The target is a BLUF domain-containing protein from Polymorphobacter.

Target sequence: MIQLAYRSTSIVDDGSSTFFITLAEIFEKSLINNAKRKITGVLAFNSGRFVQILEGAASDVDPMLATITTDRRHSGIHIMSRQSVGARSFGAWSMAFVGGGTSAGTIMNLLAECDPSSDAYRTAIGGLAKCIG

Starting minibinder sequence: SKEKFKPLFSSLISFIPNSSDSDEYKKFERQANRFVHQLRKRYSKDDKKLRKELLKFLRELAKFFSNSNDSKERELFRPFFFAVLSVLA

Folding the sequences together gives this model.
């Protein structure tokens, strides 16, 4: 089982008139696609930036990433990590959502900056999971 | 199980502020919080039909607020929108 994390910049500013519609479309597509492939994960949004984490079999996750990289609603996609994991961190959700808040923004920055093999990265993953709800 | 979300949708729309009056904003916030509370109580992740209907509802409401140049309306809608997405997860 792998855990893949990437970040991207939204092509729609969060003050834009199309922001809410664009985010709803991204979220809905993620739910549908993840459910089809037994992928679990989280979509985090803060200050015009996305972090998405996907968990599942490599044969399911890797093709999903290819689909996401052609999605016009994302830009500036950067792979932060791709790691083998023993257990899912977001297994209760086909796609959880975390939006807003100072804690989630700080955690998103840590995930982008930390070495994925570090304890700080693992702590940040756990912290993000605690922001769900 | 709220497969009949039209009454909830209509009720919430009726409380969308028509002015910058703080009482109208407080009214909308209360109704939006009630809506989210009912979703948390009655929504099941396994009910894919209901989730699809709620996402349609959310997009229609987003279109309504997108026609506003009033940033306070968007600020009012943002936490409600995020709360609904979190429940639908």
């Amino acid at each position: 089982m792998i855990q893949l994390a990437y970040r991207s910049t939204s092509i729609v500013d969060d003050g834009s008139s199309t922001f809410f519609i664009t985010l709803a479309e991204i979220f809905e597509k993620s739910l549908i696609n993840n459910a089809k492939r037994k992928i679990t994960g989280v979509l985090a949004f803060n200050s015009g930036r996305f972090v998405q984490i996907l968990e599942g079999a490599a044969s399911d996750v890797d093709p999903m990433l290819a689909t996401i990289t052609t999605d016009r609603r994302h830009s500036g996609i950067h792979i932060m990590s791709r790691q083998s994991v023993g257990a899912r961190s977001f297994g209760a959700w086909s796609m959880a959502f975390v939006g807003g808040g100072t804690s989630a923004g700080t955690i998103m920055n840590l995930l982008a900056e930390c070495d994925p093999s570090s304890d700080a990265y693992r702590t940040a993953i756990g912290g993000l999971a605690k922001c769900i709800g | 199980s709220k497969e009949k979300f039209k009454p909830l949708f209509s009720s919430l729309i009726s409380f969308i502020p028509n002015s910058s009056d703080s009482d109208e904003y407080k009214k909308f916030e209360r109704q939006a919080n009630r809506f989210v509370h009912q979703l948390r109580k009655r929504y099941s992740k396994d009910d894919k039909k209901l989730r699809k209907e709620l996402l349609k509802f959310l997009r229609e409401l987003a279109k309504f607020f997108s026609n506003s140049n009033d940033s306070k309306e968007r600020e009012l809608f943002r936490p409600f929108f995020f709360a609904v997405l979190s429940v639908l997860a």

All structures and binding outcomes described here are computed predictions, and none was measured in an assay.

## Variant 1: positions 62 and 66

In the binder's third helix, alanine 62 was mutated to glycine and serine 66 to aspartate. Predicted binding improved, and this variant became the baseline.

Ser66 had hydrogen-bonded to the backbone of target Ser17. Asp66 lay along target Ser17 to Phe20 and hydrogen-bonded to the backbone of Phe19, Phe20 and Ile21. These residues begin a helix, where free amide groups suit a carboxylate. Gly62 only grazed target Phe20, against which the alanine had packed. The helix cap probably explains the gain, although neither mutation was tested alone.

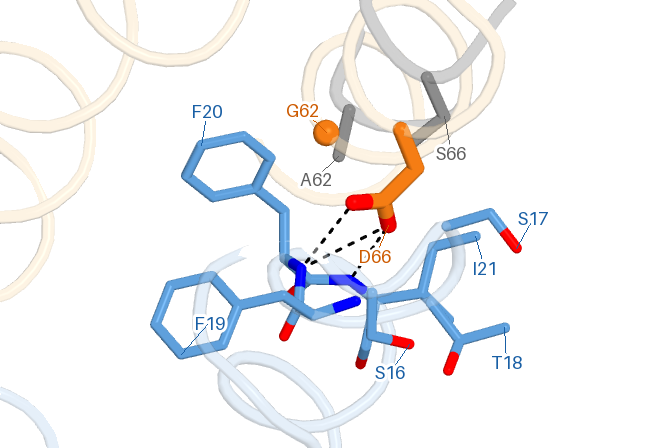
Serine 66 to aspartate and alanine 62 to glycine beside target Ser16 to Ile21, with old side chains gray, new ones orange and target residues blue. Here and below, any dashes link polar atoms that lie close in one sampled model; the text goes by what most predictions agree on, which may be fewer bonds.

## Variant 2: positions 45 and 65

Mutating binder lysine 45 to asparagine and phenylalanine 65 to tyrosine was predicted to impair binding severely. No reliable arrangement of the complex emerged, and the baseline was kept.

Lys45, in a loop, had hydrogen-bonded to the backbone of target Ala92, and Phe65 had rested against target Phe20. Asparagine may be too short for the first role, or a hydroxyl unwelcome in the second.

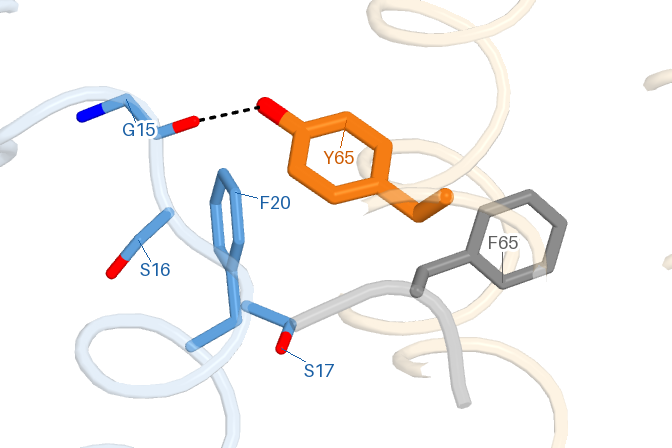
Phenylalanine 65 to tyrosine, near target Gly15, Ser16, Ser17 and Phe20.

## Variant 3: position 74

With arginine 74 to leucine, in the binder's fourth helix, the modelled interaction got weaker, so the mutation was dropped. Both side chains packed against target Phe20, leaving the loss unexplained by contacts. A positive charge may be useful beside that aromatic ring.

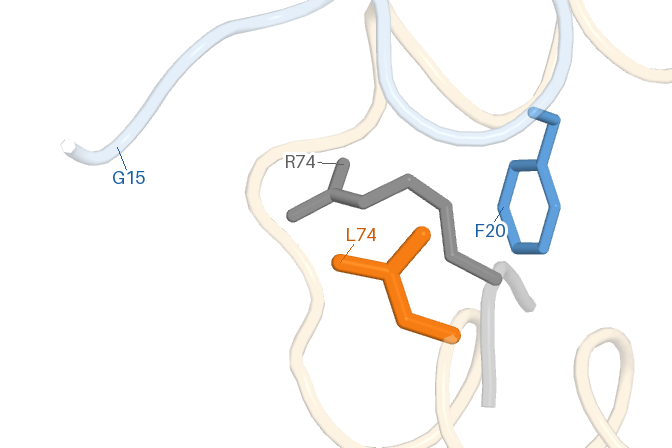
Arginine 74 to leucine, with target Gly15 and Phe20.

## Variant 4: position 77

Binder phenylalanine 77 to aspartate was predicted to destabilize the complex and was not kept. The aspartate still touched target Phe20, and a few neighboring contacts rearranged. A small, charged group is presumably a poorer partner for that nonpolar ring than another phenylalanine.

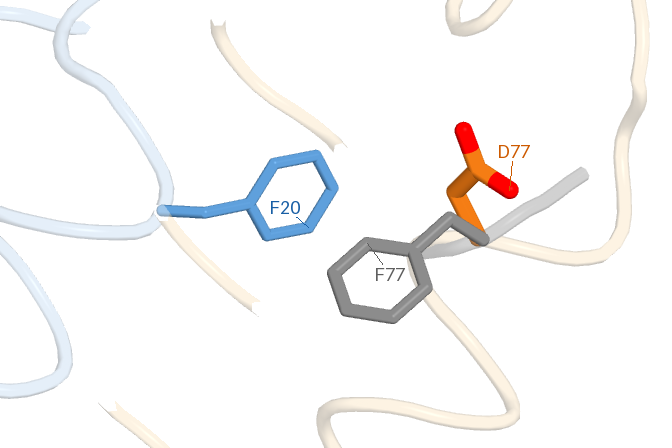
Phenylalanine 77 to aspartate, next to target Phe20.

## Variant 5: position 55

Predicted binding fell sharply when leucine 55, in the binder's third helix, was mutated to asparagine. The binder could no longer be placed with confidence, and the baseline stood.

Leu55 had packed against target Phe27 and Glu28. This single mutation suggests that the helical face there needs hydrophobic cover, which a polar amide supplies poorly.

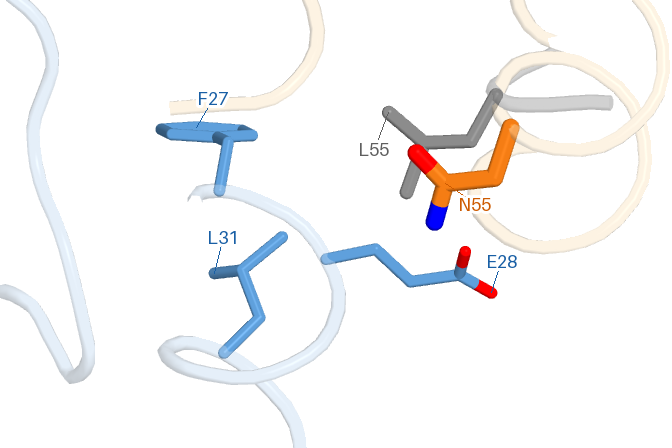
Leucine 55 to asparagine, facing target Phe27, Glu28 and Leu31.

## Variant 6: positions 51 and 55

Binder arginine 51 to isoleucine was combined with leucine 55 to asparagine. The modelled interaction became far weaker, again without a dependable binding geometry, and both were discarded.

Arg51 had lain against target Leu31. Isoleucine did not rescue Asn55, but since Asn55 alone had been so damaging, little can be inferred about position 51.

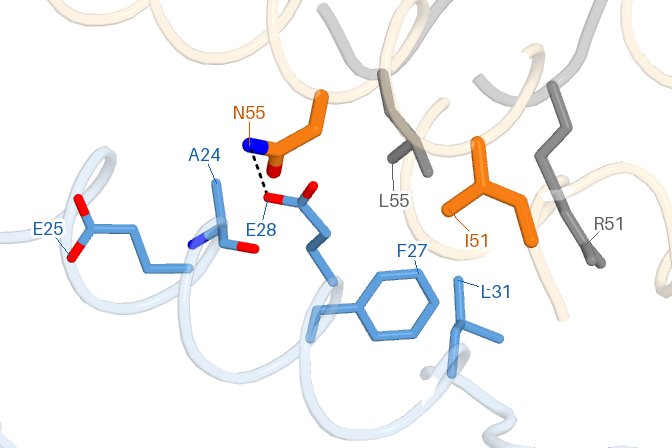
Leucine 55 to asparagine and arginine 51 to isoleucine, along target Ala24, Glu25, Phe27, Glu28 and Leu31.

## Variant 7: positions 78 and 82

Arginine 78 to isoleucine and phenylalanine 82 to glutamate, both in the binder's fourth helix, left predicted binding about the same. The baseline stayed.

Ile78 gave up the arginine's salt bridge to target Asp14, kept Phe20 and reached Ile11, Phe45 and Gly48. Glu82 lost the phenylalanine's contacts with target Phe19 and Leu23 but hydrogen-bonded to the backbone of Gly100. Elsewhere, binder Lys45, Arg51 and Ala89 lost contacts while other residues gained some. The gains and losses may have cancelled.

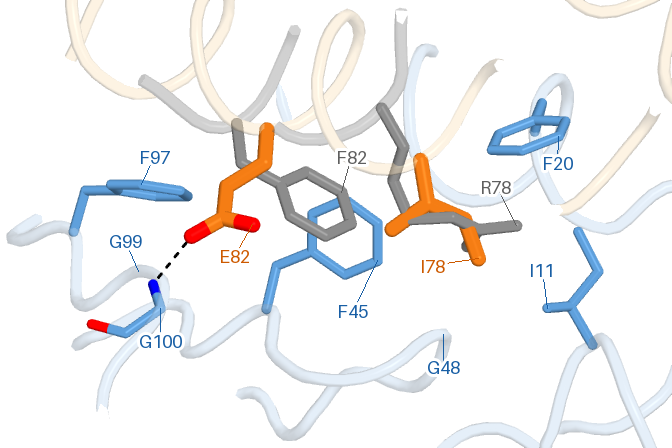
Phenylalanine 82 to glutamate and arginine 78 to isoleucine, among target Ile11, Phe20, Phe45, Gly48, Phe97, Gly99 and Gly100.

## Variant 8: position 63

Predicted binding was essentially unchanged by lysine 63 to glutamate in the binder's third helix, and lysine was retained. Both residues packed against target Ile21. Tolerance of a charge reversal suggests that this contact relies on the side chain's carbon stem more than its tip.

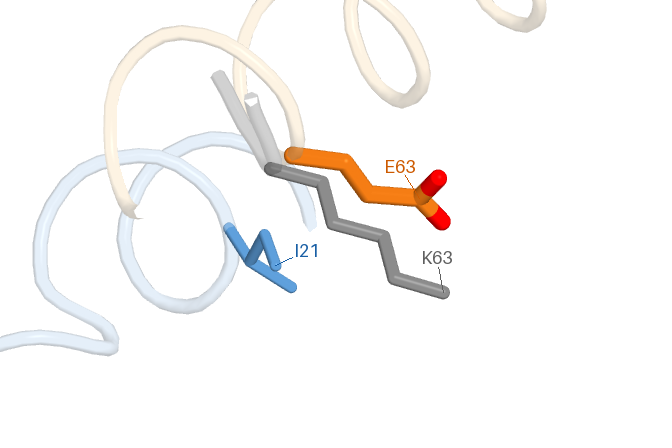
Lysine 63 to glutamate, beside target Ile21.

## Variant 9: positions 55 and 86

Binder leucine 55 to phenylalanine, together with serine 86 to asparagine, was predicted to stabilize the complex. The pair entered the baseline.

Phe55 kept the leucine's contacts with target Phe27 and Glu28 and extended to Leu31. Asn86, in the fourth helix, preserved the serine's hydrogen bond to the backbone of target Phe97. Wider hydrophobic coverage by the ring is a plausible cause, though the two contributions were not separated.

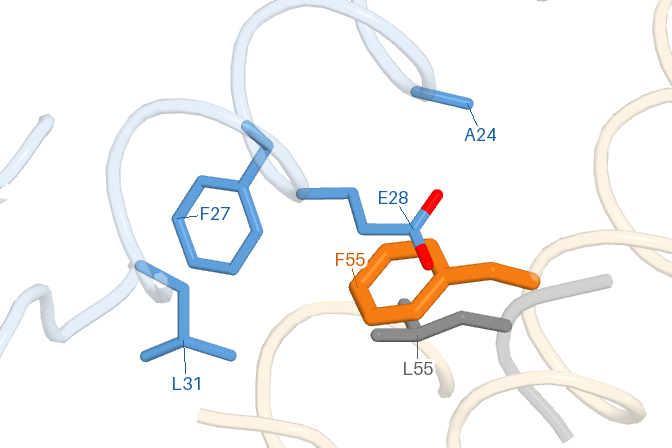
Leucine 55 to phenylalanine, with target Ala24, Phe27, Glu28 and Leu31.

## Variant 10: positions 52 and 81

Mutating binder lysine 52 to glutamate and phenylalanine 81 to tyrosine reduced predicted binding, and neither was carried forward.

Lys52 had only brushed target Glu28, and Glu52 made no lasting contact. Phe81, in the fourth helix, had packed against target Phe20, Leu23 and Ala24. Tyr81 added a hydrogen bond to the Phe20 backbone but lost Leu23. That bond may not have repaid the poorer packing, or Glu52 may have been repelled by Glu28.

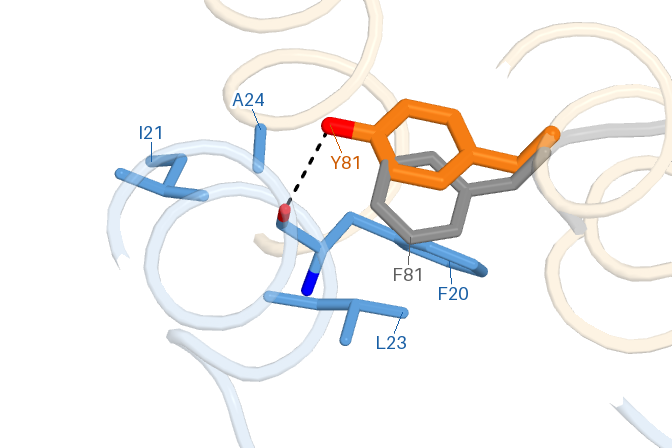
Phenylalanine 81 to tyrosine, against target Phe20, Ile21, Leu23 and Ala24.

## Variant 11: positions 55 and 59

Phenylalanine 55 to tyrosine and arginine 59 to phenylalanine, in the binder's third helix, weakened the modelled interaction. The baseline was kept.

Tyr55 touched the same target residues as Phe55. Phe59 lay against target Ala24, Glu25 and Glu28, but lacked the arginine's contact with Ile21 and its salt bridge to Glu28. Replacing a cation with a neutral ring beside two glutamates is the likelier cost, although the tyrosine may have contributed.

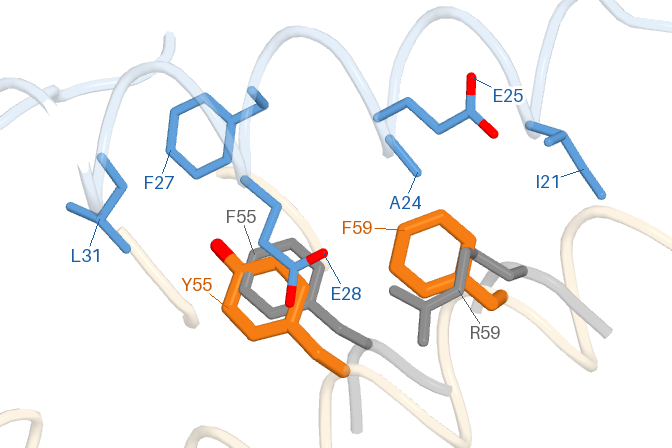
Phenylalanine 55 to tyrosine and arginine 59 to phenylalanine, along target Ile21, Ala24, Glu25, Phe27, Glu28 and Leu31.

## Variant 12: positions 65 and 81

Binder phenylalanine 65 to isoleucine and phenylalanine 81 to leucine were predicted to destabilize the complex greatly, and were set aside.

Both new residues still touched target Phe20, but Leu81 no longer reached Leu23 or Ala24. The binder shifted, so that its Phe55 left target Phe27 and Leu31 and its Arg59 lost the bridge to Glu28. One or both rings apparently provided bulk that kept the binder seated.

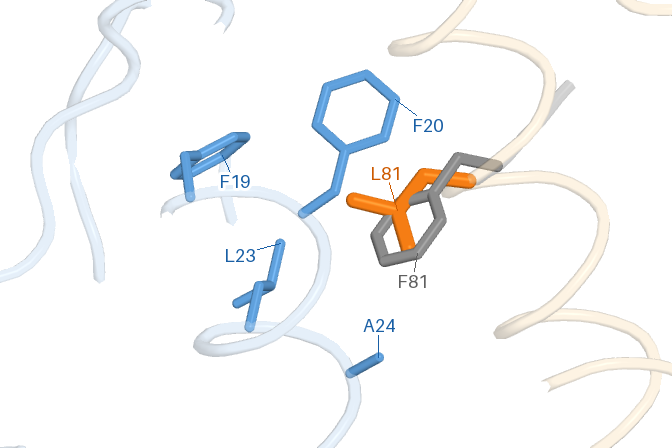
Phenylalanine 81 to leucine, near target Phe19, Phe20, Leu23 and Ala24.

## Variant 13: position 89

The modelled interaction got stronger with alanine 89 to serine, at the binder's C-terminus, and this became the baseline.

Ala89 had packed against target Phe27 and Ala96. Ser89 lost Phe27, kept Ala96 and gained a hydrogen bond to the backbone of Phe97. A small polar residue suits the accessible backbone of a strand, and the new bond probably accounts for the gain.

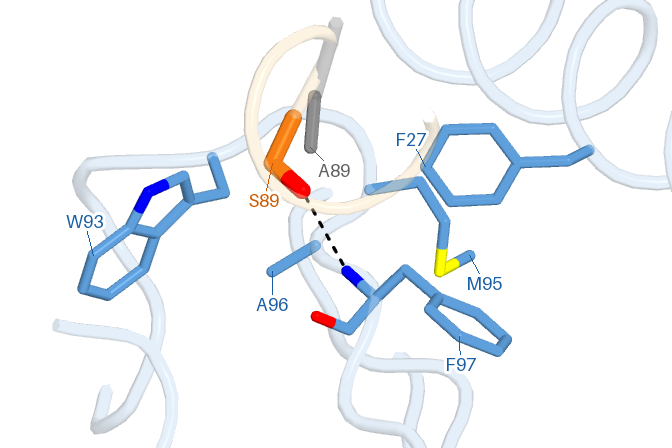
Alanine 89 to serine, with target Phe27, Trp93, Met95, Ala96 and Phe97.

## Variant 14: position 11

Serine 11 to alanine, in the binder's first helix, made no appreciable difference to predicted binding and was not adopted. Neither residue made a persistent contact with the target.

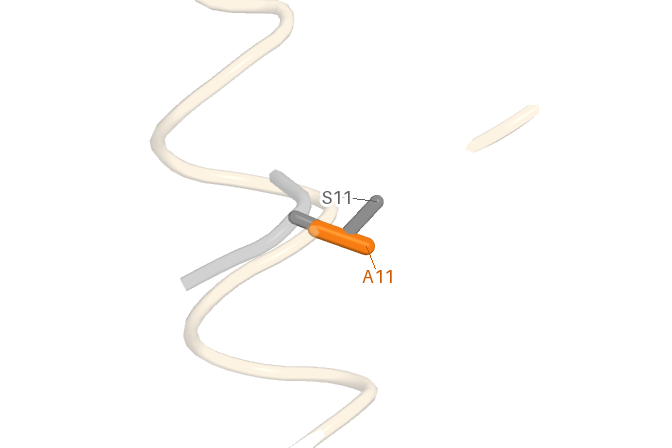
Serine 11 to alanine, with no target residue close enough to be drawn.

## Variant 15: positions 66 and 85

Binder aspartate 66 to histidine and leucine 85 to tyrosine were predicted to impair binding heavily, so the baseline remained.

His66 lost the aspartate's whole network at the start of the target helix. Tyr85 kept the leucine's contacts with target Leu23, Phe27 and Phe97 and hydrogen-bonded to the backbone of Phe20 and Ala24, but binder Phe81 lost Leu23 and Ala24. The missing cap, crowding by the tyrosine, or both could be responsible.

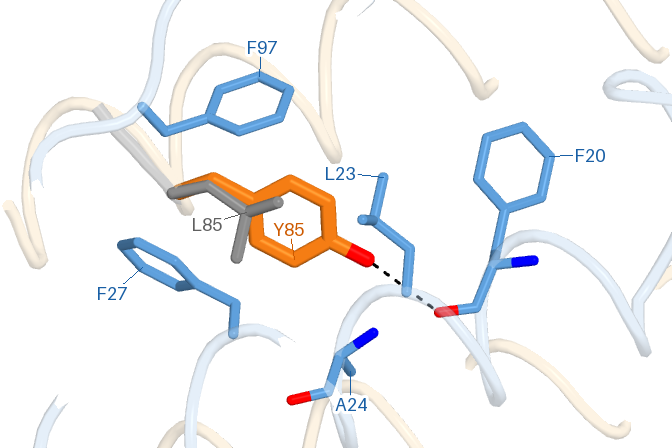
Leucine 85 to tyrosine, among target Phe20, Leu23, Ala24, Phe27 and Phe97.

## Variant 16: positions 4 and 74

With binder lysine 4 to arginine and arginine 74 to lysine, predicted binding was about the same, and the baseline was retained.

Position 4, in the first helix, made no sustained target contact. Lys74 packed against target Phe20 as the arginine had, although binder Arg78 lost its salt bridge to target Asp14. Since lysine was tolerated and leucine was not, position 74 seems to prefer a long, positive side chain.

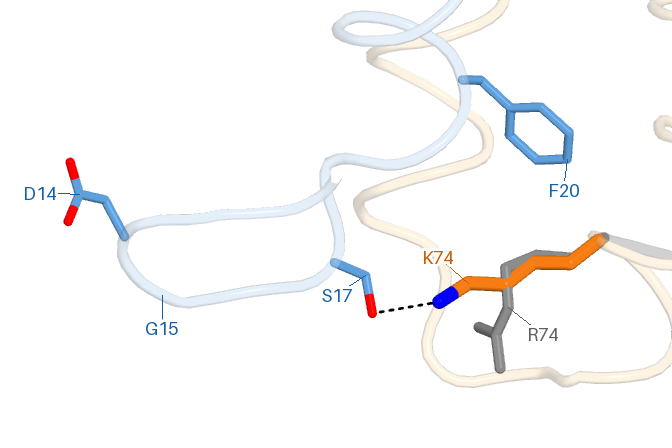
Arginine 74 to lysine, near target Asp14, Gly15, Ser17 and Phe20.

## The resulting design

Variant 13 was the best design, with a confidently modelled interface and far better predicted binding than the start. It carried Phe55, Gly62, Asp66, Asn86 and Ser89.

Final sequence: SKEKFKPLFSSLISFIPNSSDSDEYKKFERQANRFVHQLRKRYSKDDKKLRKELFKFLRELGKFFDNSNDSKERELFRPFFFAVLNVLS

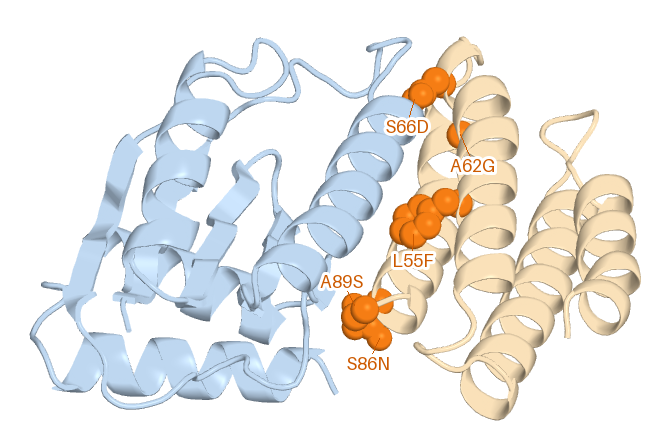
The whole final complex, with the target pale blue, the binder pale orange and side chains that differ from the start as orange spheres.

## What the predictions favor

The predictions favored a hydrophobic face built from the binder's third and fourth helices. Phenylalanines at 65, 77 and 81 surrounded target Phe20, with arginine or lysine at 74. Phe55 covered target Phe27 and Leu31, while Leu85 bridged target Leu23, Phe27 and Phe97.

Around this core, they favored polar groups matched to the target backbone: Asp66 at the start of the Phe19 helix, Asn86 and Ser89 at Phe97, and Lys45 at Ala92. Binder Arg59 paired with target Glu28. Binder positions 4, 11 and 63, and the pair 78 and 82, tolerated the changes tried.

The clearest mutations to avoid were asparagine at 55, leucine at 74 and aspartate at 77. Evidence from double mutations also argued against shrinking or hydroxylating the rings at 65 and 81, enlarging Leu85, and removing Lys45, Arg59 or Asp66.